The binder covers a surface of coenzyme PQQ synthesis protein D (PqqD), from Paenibacillus, where β-strands lie beside helices. Leucine, methionine and phenylalanine side chains make much of this patch hydrophobic, and several glutamates add negative charge.

Target sequence: MNANTLLSKVNVINEDLGEESLVLDQNNEMFFLNQTAKYLWEHCNGRTVSEVAGLLYDQCLDKDGLELSDIITDCLGAFEELEQRGFVKIRK

Starting binder, a nanobody of 116 residues: QLQLVESGGGLVQAGGSLRLSCTASGSVNGMGWFRQGPGKEREFVAYIIIEDGRIYYADSVKGRFTISRDNAKNTLYLQMNSLKSEDTAVYYCAAGQEDYISKTVWGKGTRVTVSS

Folding the sequences together gives this model.
């Protein structure tokens, strides 16, 4: 997975807590998604990693000390974990 | 392995109160309560995010149930007031150990029966 990887959201049974969510994987195991993971999962469909990172960057009210490249790096780690757990798929 | 040990379940009259406890054997990033009534799916009750203290309640328990935590004892509490027959369920403690994507660890549950 890299910054140009195109993603698909996997729709799963979920409970919306507001800023966070509880989600069920294909094995009916429950996971907690914090605010960031929830955002990535909800907004990744039809987008690259760098595009989702750009959406996060644009929503920041205070960008002091914040670099898009650091956000991309963090998004890569989070999307790799989301993909590993079956909440996101790599699209060709 | 993280273990969660619940206690405090029992038989109580409608309108009564009960306090549940859950002690975690290790570090957690969030803790909460779920419940499963007879013939029902497991449902969310309350959850607390340890880092910033954010608290979430299901609509059905708001104003009646209070979640709290003793950090020194690594123990979660659920104070249940104004209990109703529909609160009858097995109550499960739940916890997550990771920051942004966390597999839920479940306790064995403690039974609460509210008689009318």
């Amino acid at each position: 997975m890299n910054a140009n990887t195109l993603l698909s959201k996997v729709n799963v049974i979920n409970e919306d807590l507001g800023e966070e969510s509880l989600v069920l994987d294909q094995n009916n195991e429950m996971f907690f998604l914090n605010q960031t993971a929830k955002y990535l999962w909800e907004h990744c469909n039809g987008r690259t990693v760098s595009e989702v990172a750009g959406l996060l960057y644009d929503q920041c009210l205070d960008k002091d000390g914040l670099e898009l490249s650091d956000i991309i790096t963090d998004c890569l780690g989070a999307f790799e974990e989301l993909e590993q757990r079956g909440f996101v798929k790599i699209r060709k | 392995q993280l273990q969660l040990v619940e206690s405090g379940g029992g038989l109580v009259q409608a309108g009564g109160s009960l306090r549940l406890s859950c002690t975690a054997s290790g570090s957690v990033n969030g803790m909460g309560w779920f419940r499963q009534g007879p013939g029902k799916e497991r449902e969310f009750v309350a959850y607390i995010i340890i880092e910033d203290g954010r608290i979430y309640y299901a609509d059905s328990v708001k104003g009646r149930f209070t979640i709290s935590r003793d950090n020194a004892k690594n123990t979660l509490y659920l104070q249940m007031n104004s209990l109703k027959s529909e609160d009858t369920a097995v109550y499960y403690c739940a916890a997550g150990q990771e920051d942004y994507i966390s597999k839920t660890v479940w306790g064995k549950g403690t039974r609460v029966t509210v008689s009318s």

Numbering runs sequentially along each chain, without an antibody scheme. All structures and binding changes here are computed, not measured in the lab. Each variant is made from the parent, the best design so far, and compared with it.

## Variant 1: positions 56 and 102

Do tyrosine 56 to glutamine and serine 102 to threonine make this a weaker binder?

Result: Yes, it is predicted to be much weaker. In the parent, Tyr56 lies against target Leu17 and hydrogen-bonds to target Glu20, while Ser102 pairs backbones with target Phe32. The variant cannot be placed reliably, and neither edit can be blamed alone.

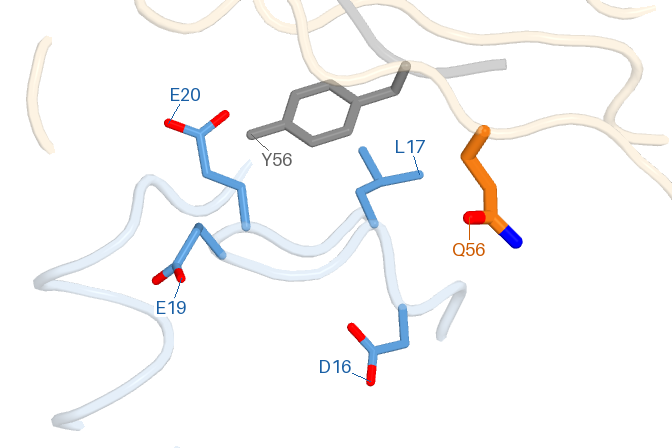
Tyrosine 56 to glutamine, with the old side chain gray, the new one orange, and target residues including Leu17 and Glu20 blue. Throughout, dashed lines are the polar contacts of just the one model drawn; the text follows the consensus of the predictions, so the two can differ.

## Variant 2: position 103

Is the lysine 103 to phenylalanine variant worse at binding than the parent?

Result: Yes, far worse in the prediction. Binder Lys103 rests on target Phe31 and forms a salt bridge with target Glu29. Phenylalanine cannot supply that charge, which may be why no convincing complex emerges.

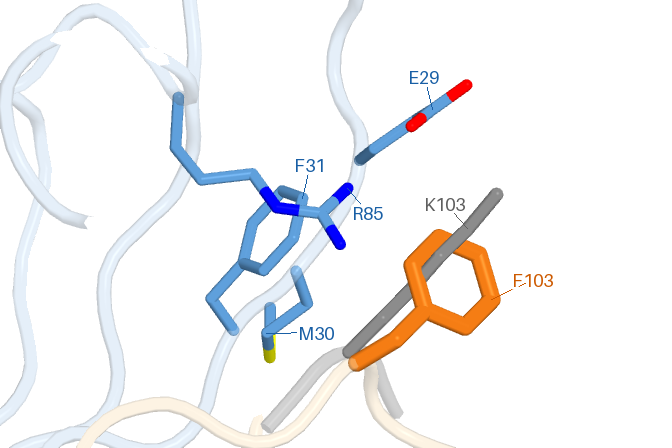
Lysine 103 to phenylalanine, beside target Glu29 and Phe31.

## Variant 3: positions 101 and 103

Do isoleucine 101 to alanine and lysine 103 to glutamate improve binding?

Result: No, predicted binding is much worse. Binder Ile101 normally sits among target Phe31, Leu33, Ala37, Glu81 and Leu82. Alanine would fill less of this pocket, and glutamate would face the like charge of target Glu29. Either could explain the variant's uncertain placement.

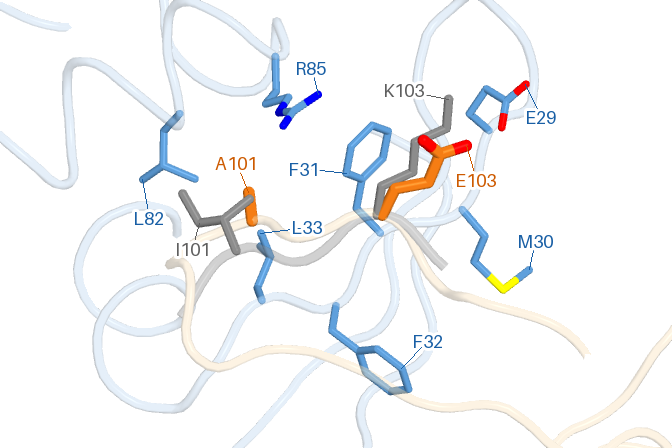
Isoleucine 101 to alanine and lysine 103 to glutamate, near target Glu29, Phe31 and Leu82.

## Variant 4: position 96

Is glycine 96 to alanine harmful or helpful?

Result: Very helpful, according to the prediction. Binder Gly96 has no consistent target contact, whereas alanine reaches target Phe32. The methyl group probably fills a gap beside the ring and may also stiffen the binder's backbone. This variant becomes the parent.

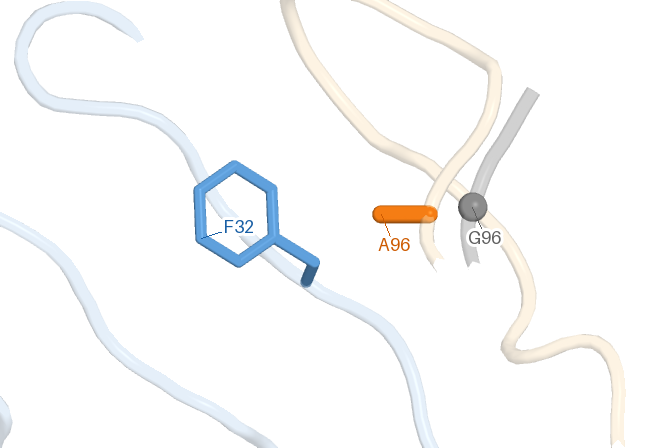
Glycine 96 to alanine, beside target Phe32.

## Variant 5: position 56

Does tyrosine 56 to phenylalanine weaken the binder?

Result: Yes, modelled binding is weaker. The ring still touches target Leu17, but the hydrogen bonds to that residue's backbone and to target Glu20 disappear. The tyrosine hydroxyl therefore seems useful.

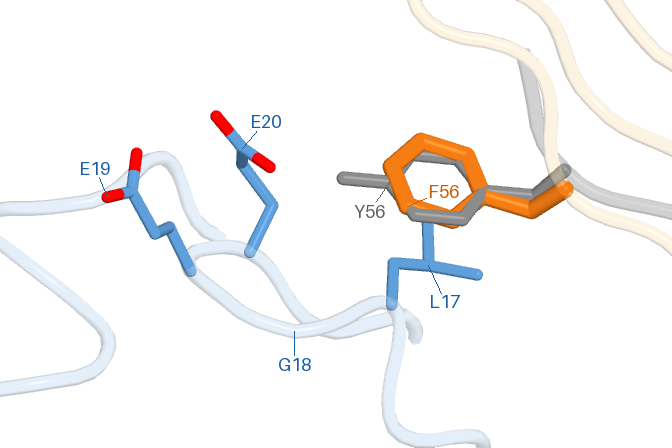
Tyrosine 56 to phenylalanine, near target Leu17 and Glu20.

## Variant 6: position 56

Does the tyrosine 56 to methionine variant bind worse than the parent?

Result: Yes, it is expected to. Methionine also keeps contact with target Leu17 without the hydrogen bonds, and binder Tyr47 loses touch with that leucine. Hydrophobic contact alone appears not to replace tyrosine.

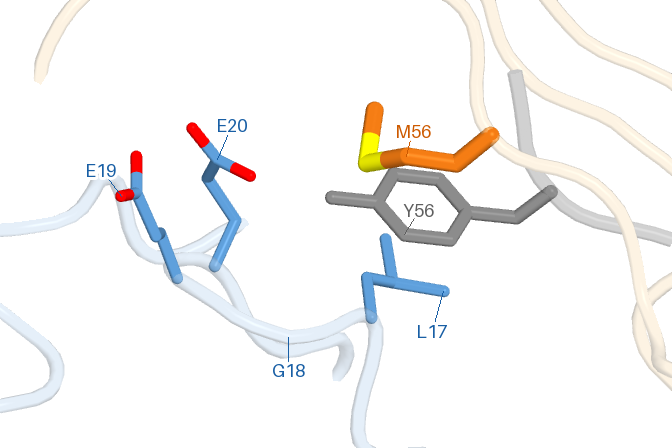
Tyrosine 56 to methionine, near target Leu17 and Glu20.

## Variant 7: positions 99 and 102

Do aspartate 99 to proline and serine 102 to threonine improve binding?

Result: No, computed binding is far worse. The parent's backbone hydrogen-bonds to target Asn34 at position 99 and to target Phe32 at position 102. The variant has no dependable bound arrangement. Proline may distort the loop, but its effect is not separated from threonine's.

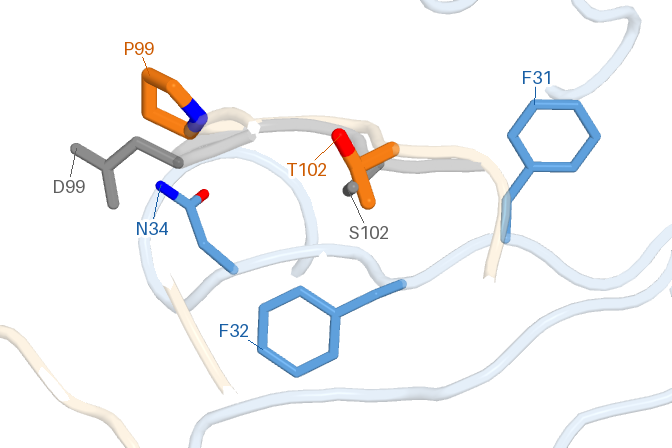
Aspartate 99 to proline and serine 102 to threonine, with target Phe32 and Asn34.

## Variant 8: positions 56 and 103

Are tyrosine 56 to alanine and lysine 103 to methionine harmful or helpful?

Result: The pair is predicted to be very harmful. Binder Ala56 only grazes target Leu17 and lacks tyrosine's hydrogen bonds. Binder Met103 stays against target Phe31 but loses the salt bridge to target Glu29. Both losses plausibly contribute.

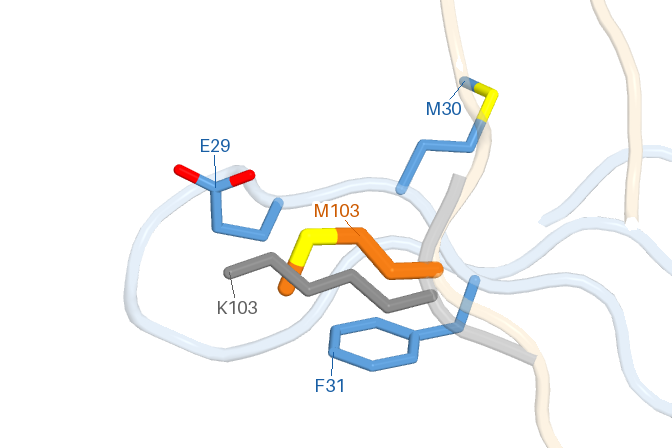
Lysine 103 to methionine, beside target Glu29 and Phe31.

## Variant 9: positions 56 and 104

Do tyrosine 56 to leucine and threonine 104 to tryptophan make a weaker binder?

Result: Yes, much weaker as modelled. Leucine cannot make tyrosine's hydrogen bonds. Binder Thr104 holds the backbone of target Met30 through both its backbone and its hydroxyl, a snug arrangement that tryptophan might disrupt. Without a trustworthy complex, both explanations are tentative.

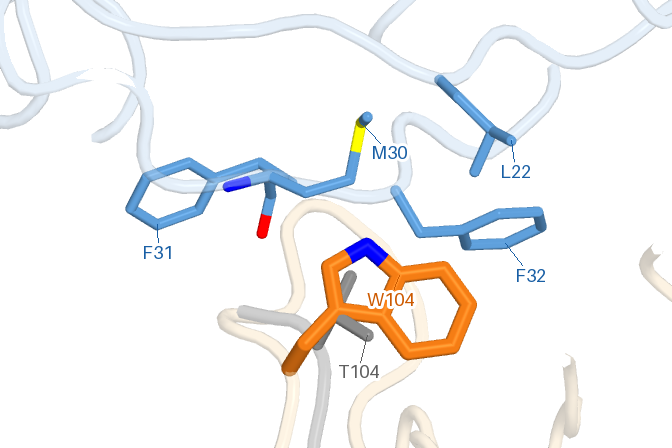
Threonine 104 to tryptophan, near target Leu22 and Met30.

## Variant 10: position 101

Is the isoleucine 101 to tyrosine variant a worse binder than the parent?

Result: Yes, by a large predicted margin. Binder Ile101 nestles among target Phe31, Leu33, Glu81 and Leu82, while the variant finds no clear position on the target. A large ring with a polar tip probably suits this mostly hydrophobic pocket poorly.

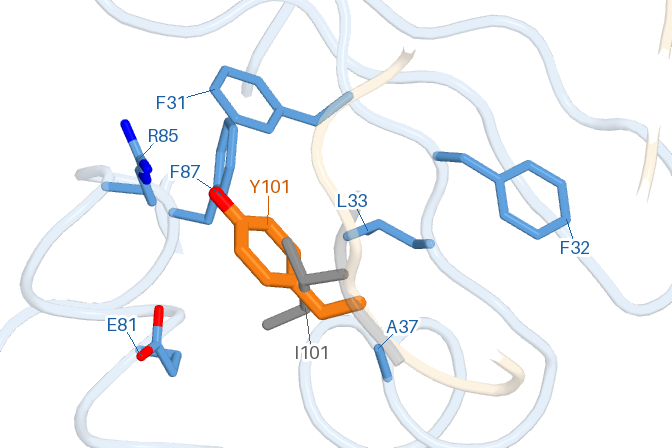
Isoleucine 101 to tyrosine, with target Phe31, Leu33 and Glu81.

## Variant 11: positions 29 and 100

Do asparagine 29 to tyrosine and tyrosine 100 to phenylalanine improve binding?

Result: Yes, predicted binding improves. Binder Phe100 keeps the backbone bond to target Asn34 and the contact with target Thr36, and also reaches target Ala37, Leu40, Ala78 and Glu81. Losing the hydroxyl may let the ring settle against the helices. Binder position 29 has no steady contact before or after, though it could contribute indirectly. Both edits carry forward.

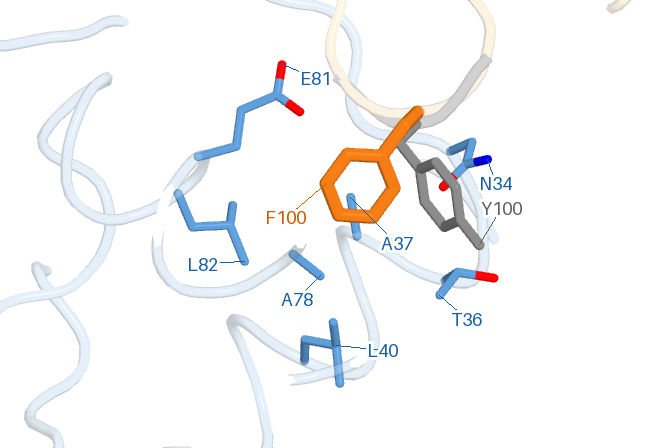
Tyrosine 100 to phenylalanine, among target Thr36, Ala37, Leu40 and Ala78.

## Variant 12: position 101

Is isoleucine 101 to phenylalanine harmful or helpful?

Result: Harmful, the prediction suggests. The ring keeps isoleucine's partners and adds target Arg85 and Phe87, but binder Phe100 loses target Glu81 and binder Phe44 loses target Leu22. The extra bulk may shift the rest of the interface.

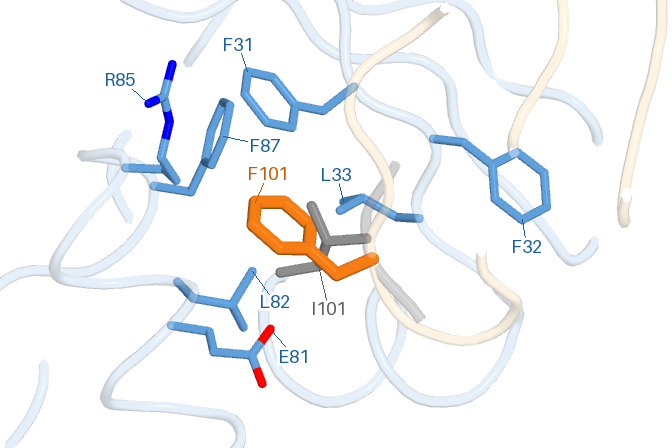
Isoleucine 101 to phenylalanine, among target Phe31, Leu82, Arg85 and Phe87.

## Variant 13: positions 99 and 102

Do aspartate 99 to leucine and serine 102 to valine weaken binding?

Result: Yes, computed binding is weaker. Binder Leu99 loses the hydrogen bonds to target Asn34, and binder Arg54 loses a salt bridge to target Glu19. Binder Val102 keeps its backbone bond and adds packing with target Phe32, while binder Tyr29 gains target Glu20 and Phe32. The losses apparently outweigh the gains.

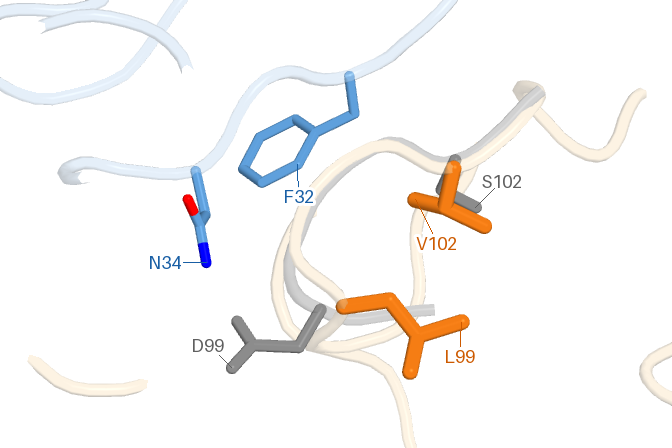
Aspartate 99 to leucine and serine 102 to valine, with target Phe32 and Asn34.

## Variant 14: positions 102 and 103

Is the variant with serine 102 to threonine and lysine 103 to glutamate worse than the parent?

Result: Yes, it is predicted to bind worse. Binder Thr102 stays paired with target Phe32 and now leans against it. Binder Glu103 replaces the salt bridge to target Glu29 with probable repulsion, and binder Asp99 loses its backbone bond to target Asn34. Charge reversal is a likely cause, though it is not isolated.

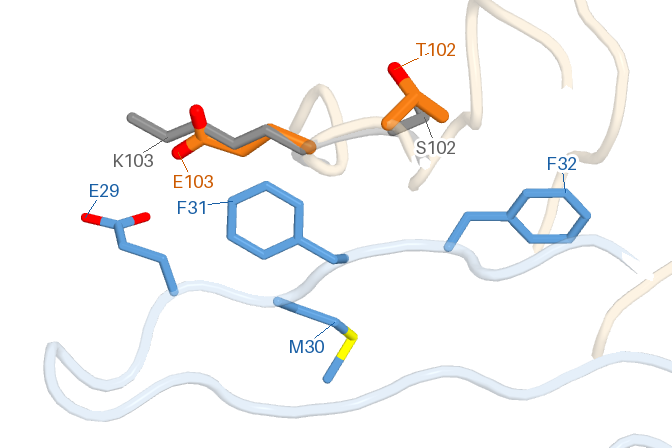
Serine 102 to threonine and lysine 103 to glutamate, beside target Glu29, Phe31 and Phe32.

## Variant 15: positions 99 and 101

Do aspartate 99 to glycine and isoleucine 101 to valine improve binding?

Result: Yes, modelled binding improves. Binder Gly99 gives up the side-chain bond to target Asn34 but keeps the backbone one. Binder Val101 retains isoleucine's partners and adds target Arg85. Elsewhere, binder Tyr29 gains target Phe32 and binder Glu98 no longer sits near the like-charged target Glu81, although binder Phe100 loses target Ala37 and Leu40. Smaller side chains may let the loop seat more comfortably. Both edits carry forward.

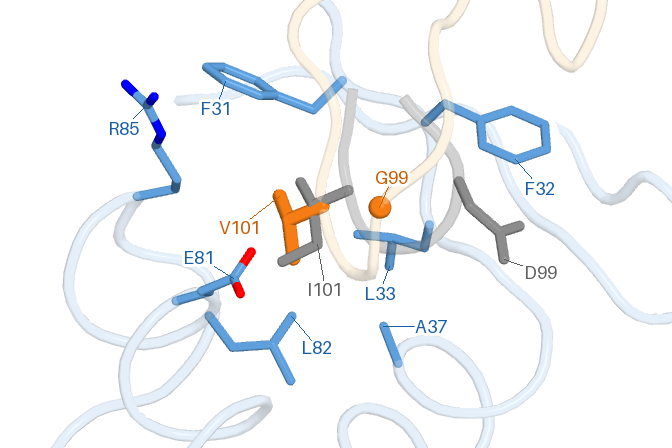
Aspartate 99 to glycine and isoleucine 101 to valine, with target Phe31, Leu33 and Arg85.

## Variant 16: positions 47 and 49

Are tyrosine 47 to phenylalanine and isoleucine 49 to arginine harmful or helpful?

Result: Very harmful, as computed. Binder Phe47 loses target Leu22. Binder Arg49 trades contact with target Phe32 for salt bridges to target Glu19 and Glu20, while binder Arg54 loses its bridge to the latter. The new charge pairs seem poor compensation for hydrophobic contact.

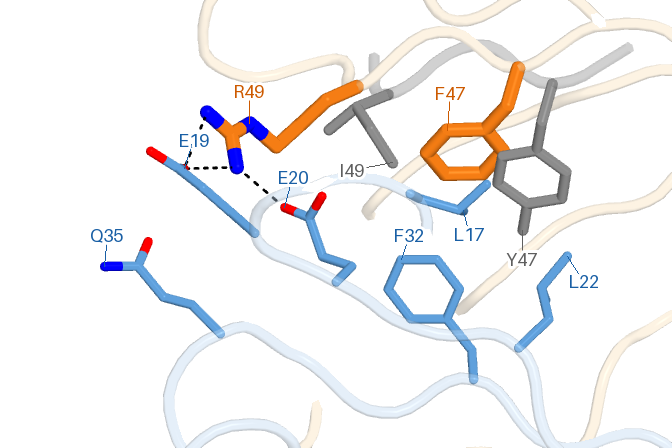
Tyrosine 47 to phenylalanine and isoleucine 49 to arginine, near target Glu19, Glu20, Leu22 and Phe32.

## Variant 17: positions 49 and 54

Do isoleucine 49 to tryptophan and arginine 54 to lysine make a weaker binder?

Result: Yes, it is expected to be far weaker. Binder Trp49 keeps target Glu20 but leaves target Phe32, and binder Lys54 bridges to target Glu19 instead of Glu20. Binder Tyr29 and Tyr47 lose target Phe32 and Leu22, respectively. Poorer coverage of the hydrophobic patch may again be responsible.

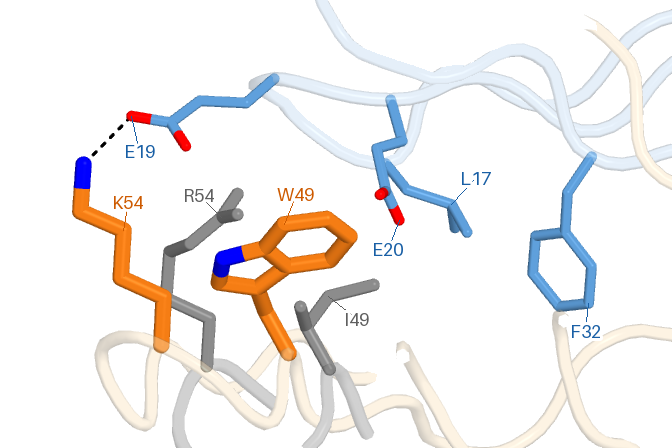
Isoleucine 49 to tryptophan and arginine 54 to lysine, near target Glu19, Glu20 and Phe32.

## What the predictions favor

Variant 15 is the best design, predicted to bind far better than the start. It carries asparagine 29 to tyrosine, glycine 96 to alanine, aspartate 99 to glycine, tyrosine 100 to phenylalanine and isoleucine 101 to valine.

Final sequence: QLQLVESGGGLVQAGGSLRLSCTASGSVYGMGWFRQGPGKEREFVAYIIIEDGRIYYADSVKGRFTISRDNAKNTLYLQMNSLKSEDTAVYYCAAAQEGFVSKTVWGKGTRVTVSS

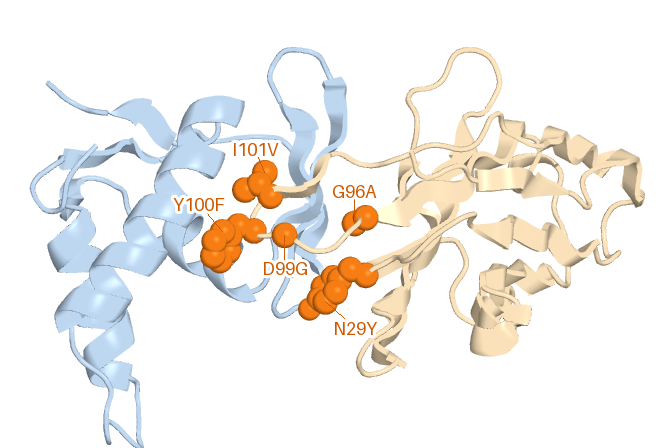
The final complex, with the target pale blue, the binder pale orange and side chains that differ from the start as orange spheres.

The predictions favor a binder whose backbone at positions 99, 100, 102 and 104 hydrogen-bonds along target Asn34, Phe32 and Met30. Along this stretch they prefer a compact aliphatic side chain at 101 and lysine at 103, opposite target Glu29. Binder Gly99, Phe100 and Val101 fit well, though each arrives with a second edit.

They also favor covering target Leu17, Leu22, Met30 and Phe32. Binder Ala96 has the clearest support, and Tyr47, Ile49 and the unedited Phe34, Phe44 and Trp106 extend the coverage. At the edge, binder Tyr56 supplies a hydrogen-bonding hydroxyl and binder Arg54 pairs with target Glu20.

The changes to avoid are aromatic rings at binder position 101, loss of the positive charge at 103 and loss of the hydroxyl at 56. Paired edits also caution, less firmly, against bulky residues at 49 or 104, proline or leucine at 99, and branched side chains at 102.